The target is a bacterial POTRA domain-containing protein.

Target sequence: MQKKYWALALLTGFSSVALPVHASEFDQYLQEKNIIDSKFKIQKKAELNELLAVLSAEDSRTLPLQIDQNTIIEQLQLSANKTTLKGMIITPDFSQFEKDLGRKEVMKVIRNNLLNNCEIFFEHRYQIENPYKVELSLNSQTQTYKTDISQKDCKLK

Starting minibinder: LFIFAIILVLLDINYDFRTYEIRRRLKESGYSDEEIEEVVKELEKEHKEARKEIKRTRKRILKILL

This is the structural model for those sequences.
């Protein structure tokens, strides 16, 4: 068995499948600026926070944003160690859902949907290789639901 | 843009509660489980297409910015 066949299998695999350790373009930019190192560990936290504050401000220029008849994005904040999201569910139809299921089950629905989107929230390698969490706060017409996830909750590697 | 992550999670939450409401209304109206599942399957197809379009739009915007 020759190393040539092993190398061909690796190249085919790389070109066909996104790998779990793949660095995003944002990770590459941060490495280029020495904000994170070659192992994606944060070296310049204050500079990262400053950059993320600018990105948060750009994303926030359109907020509050109603994305459909039922929901509003209220706030988005990024920092080196977390993403904070705030939304509103404004439809009265959600109140029936709350009444039928109860707070505990609605919270499970919210948390499960957060977990189903782990790949978008932890898109960048630095968010996986450093302490990081995503905090979500949702306001309905009746109550507030707060939950968070970490990379461990998402089982990303 | 990082805002797309919250758009997707809100879209998914909205899908879950509306699917629950549709199942409840159809069951109360006397539809069979098979009939209800056919309706929900169409809603799921529409939801998956909406998610795909949002991801496609995000990818295009990132290409323009980078």
């Amino acid at each position: 068995m020759q190393k040539k066949y092993w190398a061909l299998a690796l190249l085919t695999g790389f070109s066909s499948v996104a790998l779990p350790v793949h660095a995003s373009e944002f990770d590459q930019y941060l490495q280029e600026k020495n904000i994170i190192d070659s192992k994606f560990k944060i070296q310049k936290k204050a500079e990262l926070n400053e950059l993320l504050a600018v990105l948060s401000a750009e994303d926030s220029r359109t907020l509050p944003l109603q994305i459909d008849q039922n929901t509003i994005i209220e706030q988005l904040q990024l920092s080196a160690n977390k993403t904070t999201l705030k939304g509103m569910i404004i439809t009265p139809d959600f109140s029936q859902f709350e009444k039928d299921l109860g707070r505990k089950e609605v919270m499970k629905v919210i948390r499960n949907n957060l977990l189903n989107n782990c790949e978008i929230f932890f898109e960048h390698r630095y968010q996986i290789e450093n302490p990081y969490k995503v905090e979500l706060s949702l306001n309905s017409q009746t109550q507030t639901y707060k939950t968070d996830i970490s990379q461990k909750d998402c089982k990303l590697k | 843009l990082f805002i797309f992550a919250i758009i997707l999670v809100l879209l998914d939450i909205n899908y879950d509660f509306r699917t629950y409401e549709i199942r409840r209304r159809l069951k109360e109206s006397g539809y069979s489980d098979e009939e209800i599942e056919e309706v929900v399957k169409e809603l799921e197809k529409e939801h998956k297409e909406a998610r795909k379009e949002i991801k496609r739009t995000r990818k295009r915007i990132l290409k323009i910015l980078l």

All structures and binding effects described here are computed, not measured.

Problem: Trial 1 makes V9N and D12Q in the starting binder, the first parent. V9 packs against target L114 and F121, while D12 touches target N113 and hydrogen-bonds to N117. Does the variant hold the target as well as before?

Solution: No, it is predicted to hold far less well, and no reliable complex emerges. A polar amide probably suits the greasy pocket poorly, though losing the aspartate could also matter.

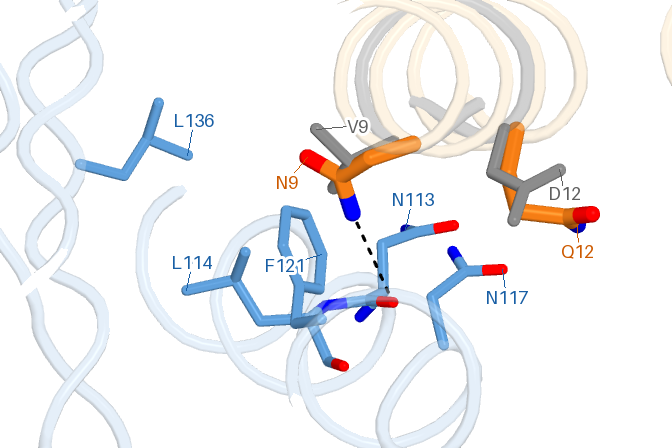
V9N and D12Q near target N113, L114, N117 and F121, with old side chains gray, new ones orange and target residues blue. Dashes in these pictures mark polar contacts in a single prediction; the discussion ignores those that don't recur across predictions.

Problem: Trial 2 makes F2W and K59E. F2 rests on target L76, L78 and H124, with a backbone hydrogen bond to D59; binder K59 has no lasting contact. True or false: these mutations would cost some binding.

Solution: False; predicted binding is retained, and the parent stays. W2 keeps those contacts and adds target L55, so the pocket seems to have room for a larger ring. E59 still contacts nothing steadily.

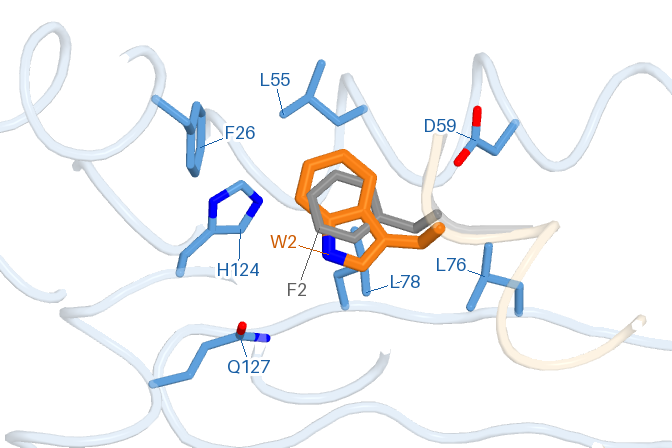
F2W among target L55, L76, L78 and H124.

Problem: Trial 3 pairs F2L, in that same pocket, with Y20L. Y20 lies against target F97, D100 and L101 and hydrogen-bonds to D100. What happens to binding?

Solution: It probably deteriorates. L2 trades target H124 for T83 and L85, and L20 keeps only F97. Leucine may be too small to replace a broad aromatic face at one or both sites.

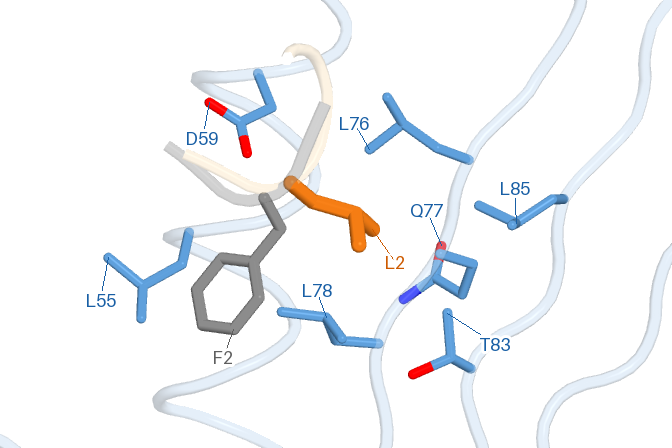
F2L beside target L76, L78, T83 and L85.

Problem: Trial 4 makes R51M and K55E on the binder's second helix. R51 hydrogen-bonds to target N117, and K55 forms a salt bridge with target E119. How is recognition affected?

Solution: Recognition is predicted to suffer. Both contacts disappear. Methionine cannot donate arginine's hydrogen bond, and E55 may be repelled by the target glutamate.

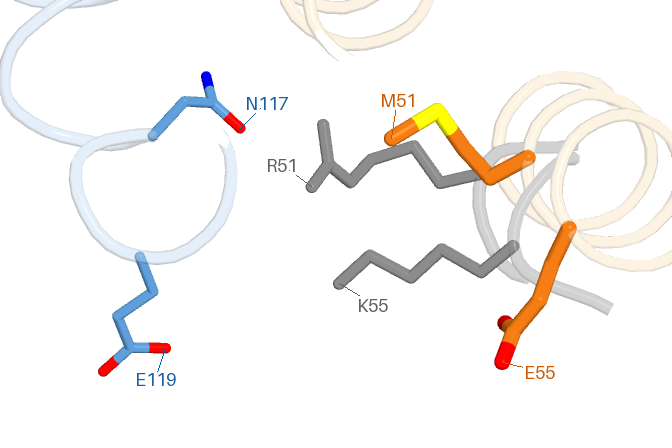
R51M and K55E with target N117 and E119.

Problem: Trial 5 makes V9R, D12T and Y20R, replacing residues that meet target L114 and F121, N113 and N117, and the F97 patch, respectively. State whether this is favourable or unfavourable for binding.

Solution: Strongly unfavourable in the prediction, which finds no dependable binding arrangement. Burying arginine's charge at position 9 is a plausible cause, but the other mutations may contribute.

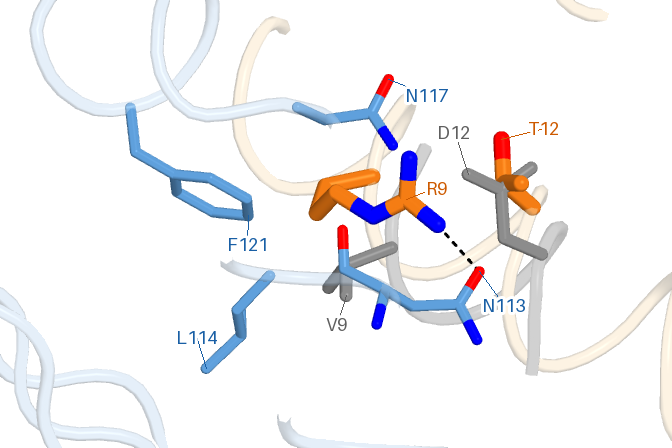
V9R and D12T near target N113, L114, N117 and F121.

Problem: Trial 6 makes I3F and F17L. I3 packs against target L63 and I73 and bonds through its backbone to D59; F17 sits among target T91, D93, F94 and F97. Would the variant lose grip?

Solution: Yes, its grip is expected to loosen. F3 gains target L65 but loses the backbone bond, while L17 exchanges T91 and D93 for I89. Both sites remain hydrophobic, so shape probably matters too.

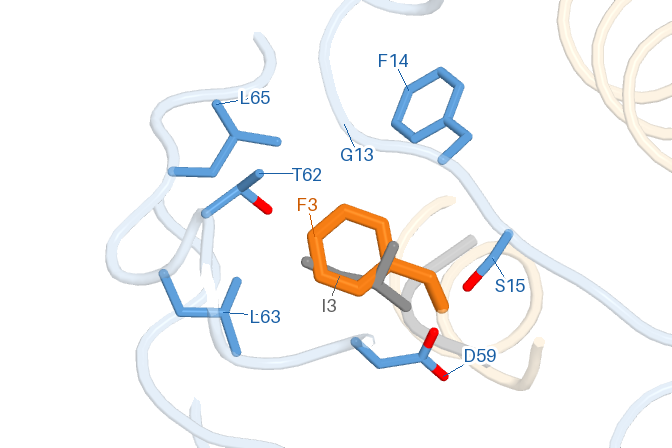
I3F near target D59, L63 and L65.

Problem: Trial 7 combines F2W, in the pocket by target L76 and L78, with R18M. R18 only grazes target N70. Does the variant hold on as well as the parent?

Solution: Yes, about as well by prediction, and the parent stays. W2 now reaches target F26 as well as L55, and M18 remains peripheral. Again, the extra packing brings no evident gain.

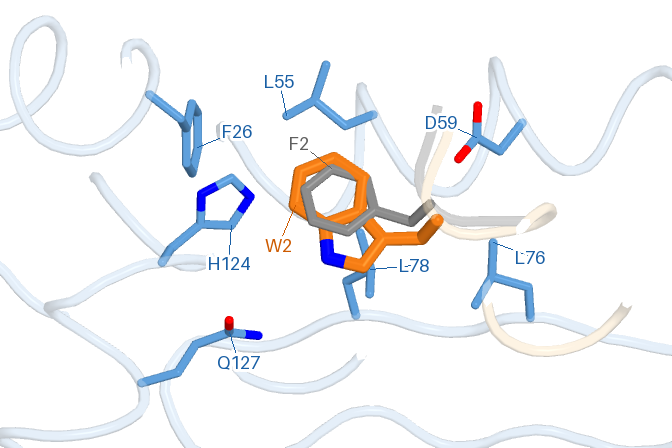
F2W among target F26, L55, L76 and L78.

Problem: Trial 8 makes I6Q and I13Q. I6 contacts target I73 and L85, and I13 contacts target I110 and N113. True or false: binding would be lost.

Solution: True; the predicted loss is large, and the binder's placement becomes uncertain. The glutamines likely bring polar groups into largely nonpolar surroundings that cannot make up for the water they shed.

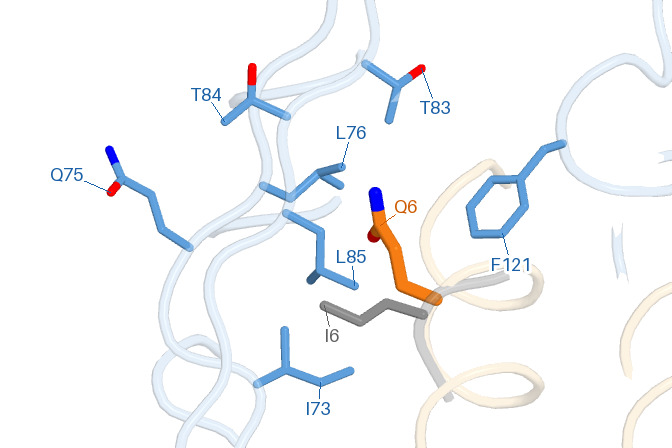
I6Q near target I73, L85 and F121.

Problem: Trial 9 makes I7G, V9T and D16S. I7 leans on target I67 and I73, V9 on L114 and F121, and D16 touches V109 and hydrogen-bonds to N113. What happens to binding?

Solution: It probably weakens. G7 scarcely reaches its partners, and S16 keeps the hydrogen bond but loses target V109. T9, shaped like valine, preserves its packing and bonds to target N117. Lost packing and glycine's tendency to destabilise helices may explain the decline.

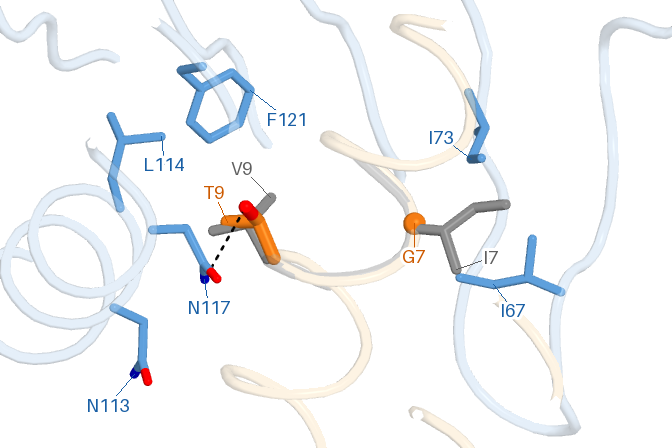
V9T and I7G with target I67, I73, L114, N117 and F121.

Problem: Trial 10 makes R51L and R58K. R51 bonds to target N117, and R58 forms a salt bridge with target E123. What is the effect on recognition?

Solution: Modelled recognition suffers. K58 preserves the salt bridge, but L51 has no stable partner. Together with trial 4, this suggests that R51's hydrogen bond is useful, although neither trial changes it alone.

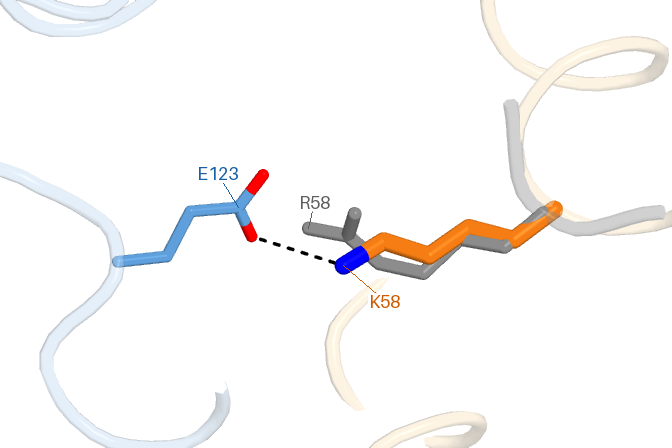
R58K beside target E123.

Problem: Trial 11 makes R24Y and R58I. These arginines form salt bridges with target D100 and E123, respectively. Is the change favourable or unfavourable?

Solution: It is predicted to be very unfavourable, leaving no trustworthy complex. Neither replacement is charged, so the binder may be losing electrostatic support at two separate acidic sites.

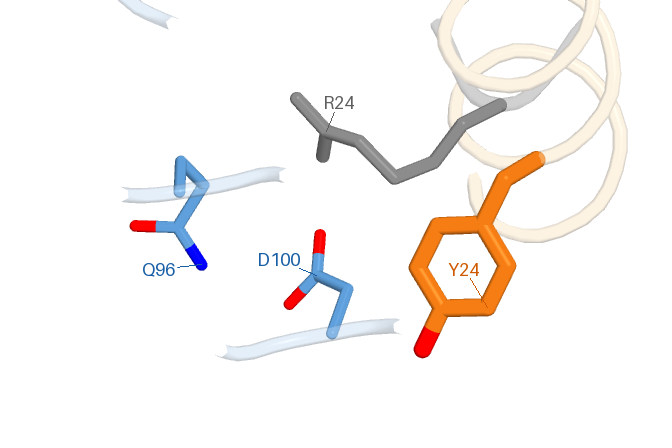
R24Y near target Q96 and D100.

Problem: Trial 12 makes L1M, F2W and L10M. L1 brushes target D59, F2 occupies the pocket by target L76 and L78, and L10 packs against target I67 and T71. Would the variant lose grip?

Solution: No, its predicted grip tightens greatly, and it becomes the parent. M1 stays marginal, W2 adds target F26 and L55, and M10 extends to target G87 and L138. Binder R58 also gains target I120. Since F2W appeared neutral in earlier pairings, methionine's flexible reach at position 10 is an attractive explanation, but it is not tested alone.

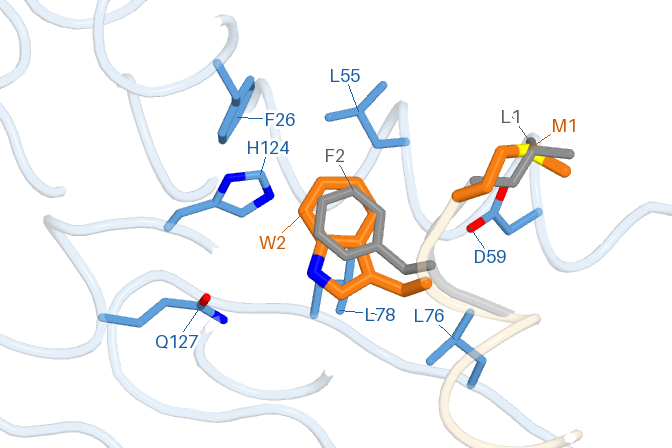
F2W and L1M near target F26, L55, D59, L76 and L78.

Problem: Trial 13 makes I3T, M10Y and R18K. In the new parent, I3 touches target L63, M10 meets I67, T71, G87 and L138, and R18 skims N70. Does the variant hold on as well?

Solution: No, it is predicted to hold less well. T3 swaps its packing for hydrogen bonds to target D59, and K18 stays peripheral. Y10 loses target I67 but reaches I73, I89 and L136 and bonds to the backbone of G87 and S137. Binder I7, N14 and R58 each lose packing, so the bulky ring may disturb the fit.

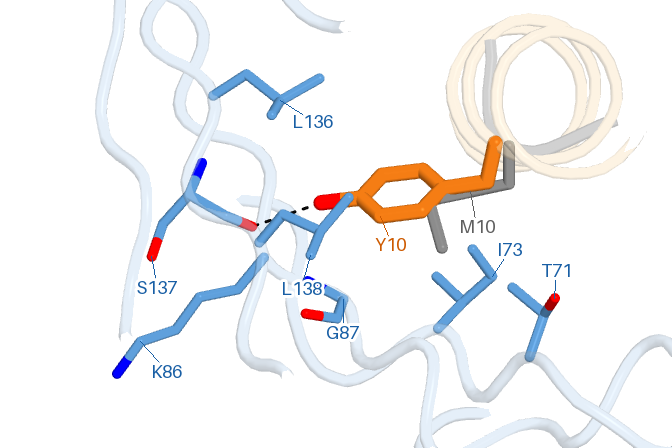
M10Y among target T71, I73, G87, S137 and L138.

Problem: Trial 14 makes W2R, D12E and L66N. W2 fills the pocket lined by target F26, L55, L76, L78 and H124, D12 bonds to target N117, and L66 touches target E25. True or false: this would cost binding.

Solution: True; computed binding falls sharply, with no convincing docked structure. Arginine is probably ill suited to that oily pocket, though the longer acid at position 12 is also suspect.

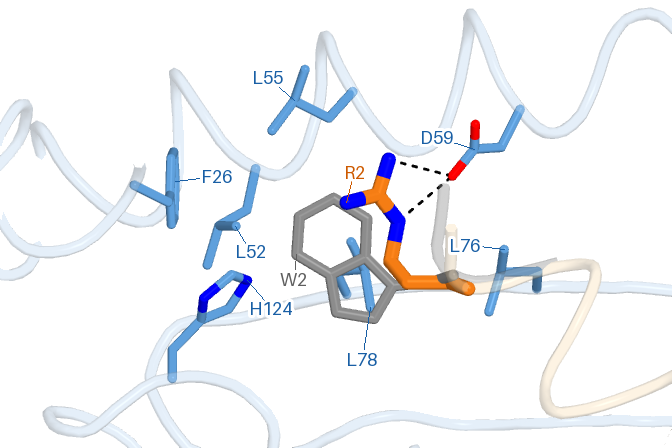
W2R near target F26, L55, L76, L78 and H124.

Problem: Trial 15 makes I6A and Y20W. I6 packs against target I73 and L85; Y20 covers target F97 and L101 and hydrogen-bonds to D100. What happens to binding?

Solution: It probably improves, and this variant becomes the parent. A6 keeps both partners despite its size, and binder I3 gains packing with target D59 and L76. W20 gives up the hydrogen bond but spreads across target Q96, F97, D100 and L101. The broader ring, closer seating allowed by alanine, or both could be responsible.

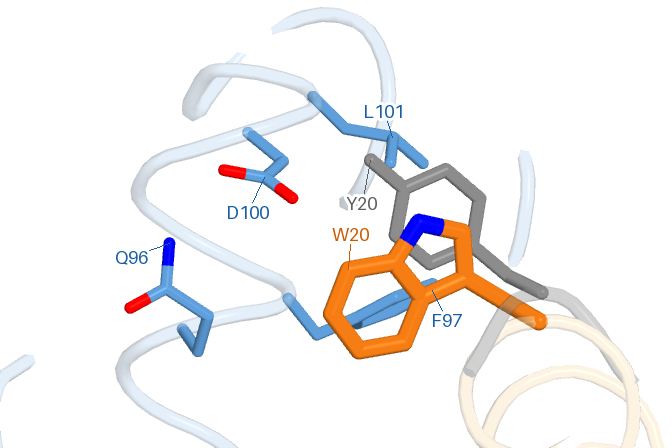
Y20W against target Q96, F97, D100 and L101.

Problem: Trial 16 makes A6I and D12Y. A6 meets target I73 and L85, while D12 touches target N113 and bonds to N117. How does recognition change?

Solution: Recognition is predicted to suffer badly, and no reliable placement is found. Earlier parents tolerate I6, so suspicion falls on D12Y. Every variant replacing D12 fares this way, suggesting that the short acid fits a precise site, although other mutations always accompany the change.

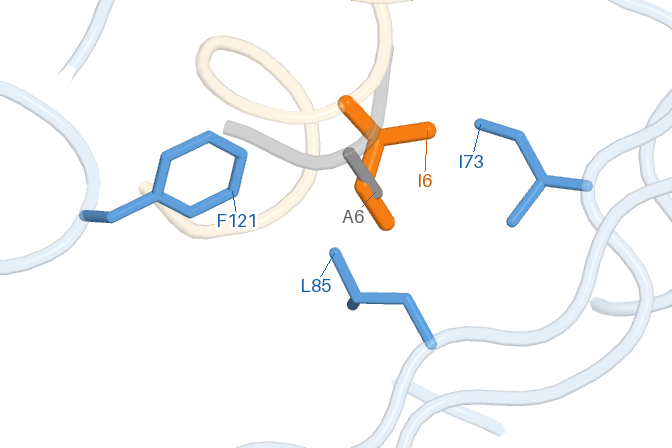
A6I near target I73, L85 and F121.

Problem: Trial 17 makes R58H and L65A. R58 pairs with target E123, and binder L65 lightly touches target A7. State whether this is favourable or unfavourable.

Solution: Neither; it looks neutral in the prediction, so the parent stays. H58 hydrogen-bonds to target E123 and packs against I120, perhaps compensating for the salt bridge. A65 loses only a marginal contact.

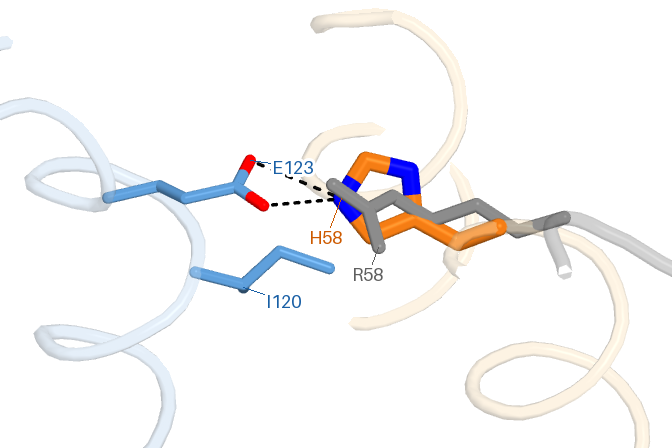
R58H beside target I120 and E123.

The best design overall comes from trial 15 and carries L1M, F2W, I6A, L10M and Y20W. It is predicted to bind far better than the starting design, with a confidently modelled interface.

Final sequence: MWIFAAILVMLDINYDFRTWEIRRRLKESGYSDEEIEEVVKELEKEHKEARKEIKRTRKRILKILL

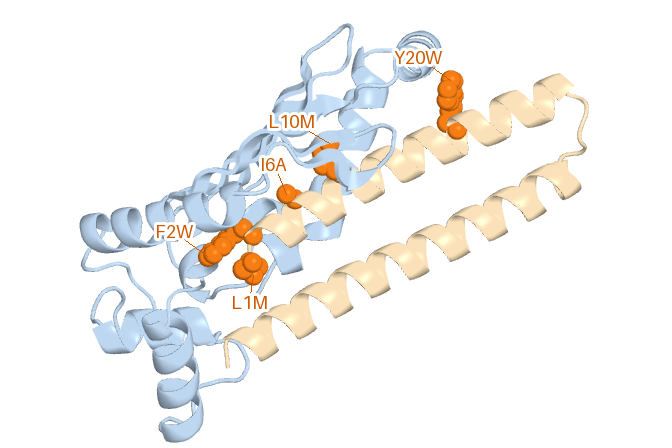
The final complex, with the target pale blue, the binder pale orange and side chains that differ from the start as orange spheres.

The predictions favour a binder whose first helix presents a long hydrophobic face with aromatic residues near both ends. Position 2 takes tryptophan or phenylalanine by target L76 and L78, while F17 and W20 cover the region around target F97. Between them, the favoured side chains are nonpolar: I3, I7, V9 and I13, a small alanine or the original isoleucine at 6, and a flexible methionine reaching target L138 from 10.

Polar contacts support this face. The predictions favour keeping D12 by target N117, D16 by N113 and R51 by N117, along with a hydrogen-bond donor such as arginine or histidine at 58 for target E123.

They disfavour charges or amides in the hydrophobic pockets, glycine at 7, smaller replacements for the aromatics, and removing the basic residues that face target acids. Extra contacts, such as those of Y10, do not guarantee better predicted binding. Because every trial combines mutations, these preferences for individual positions remain inferences.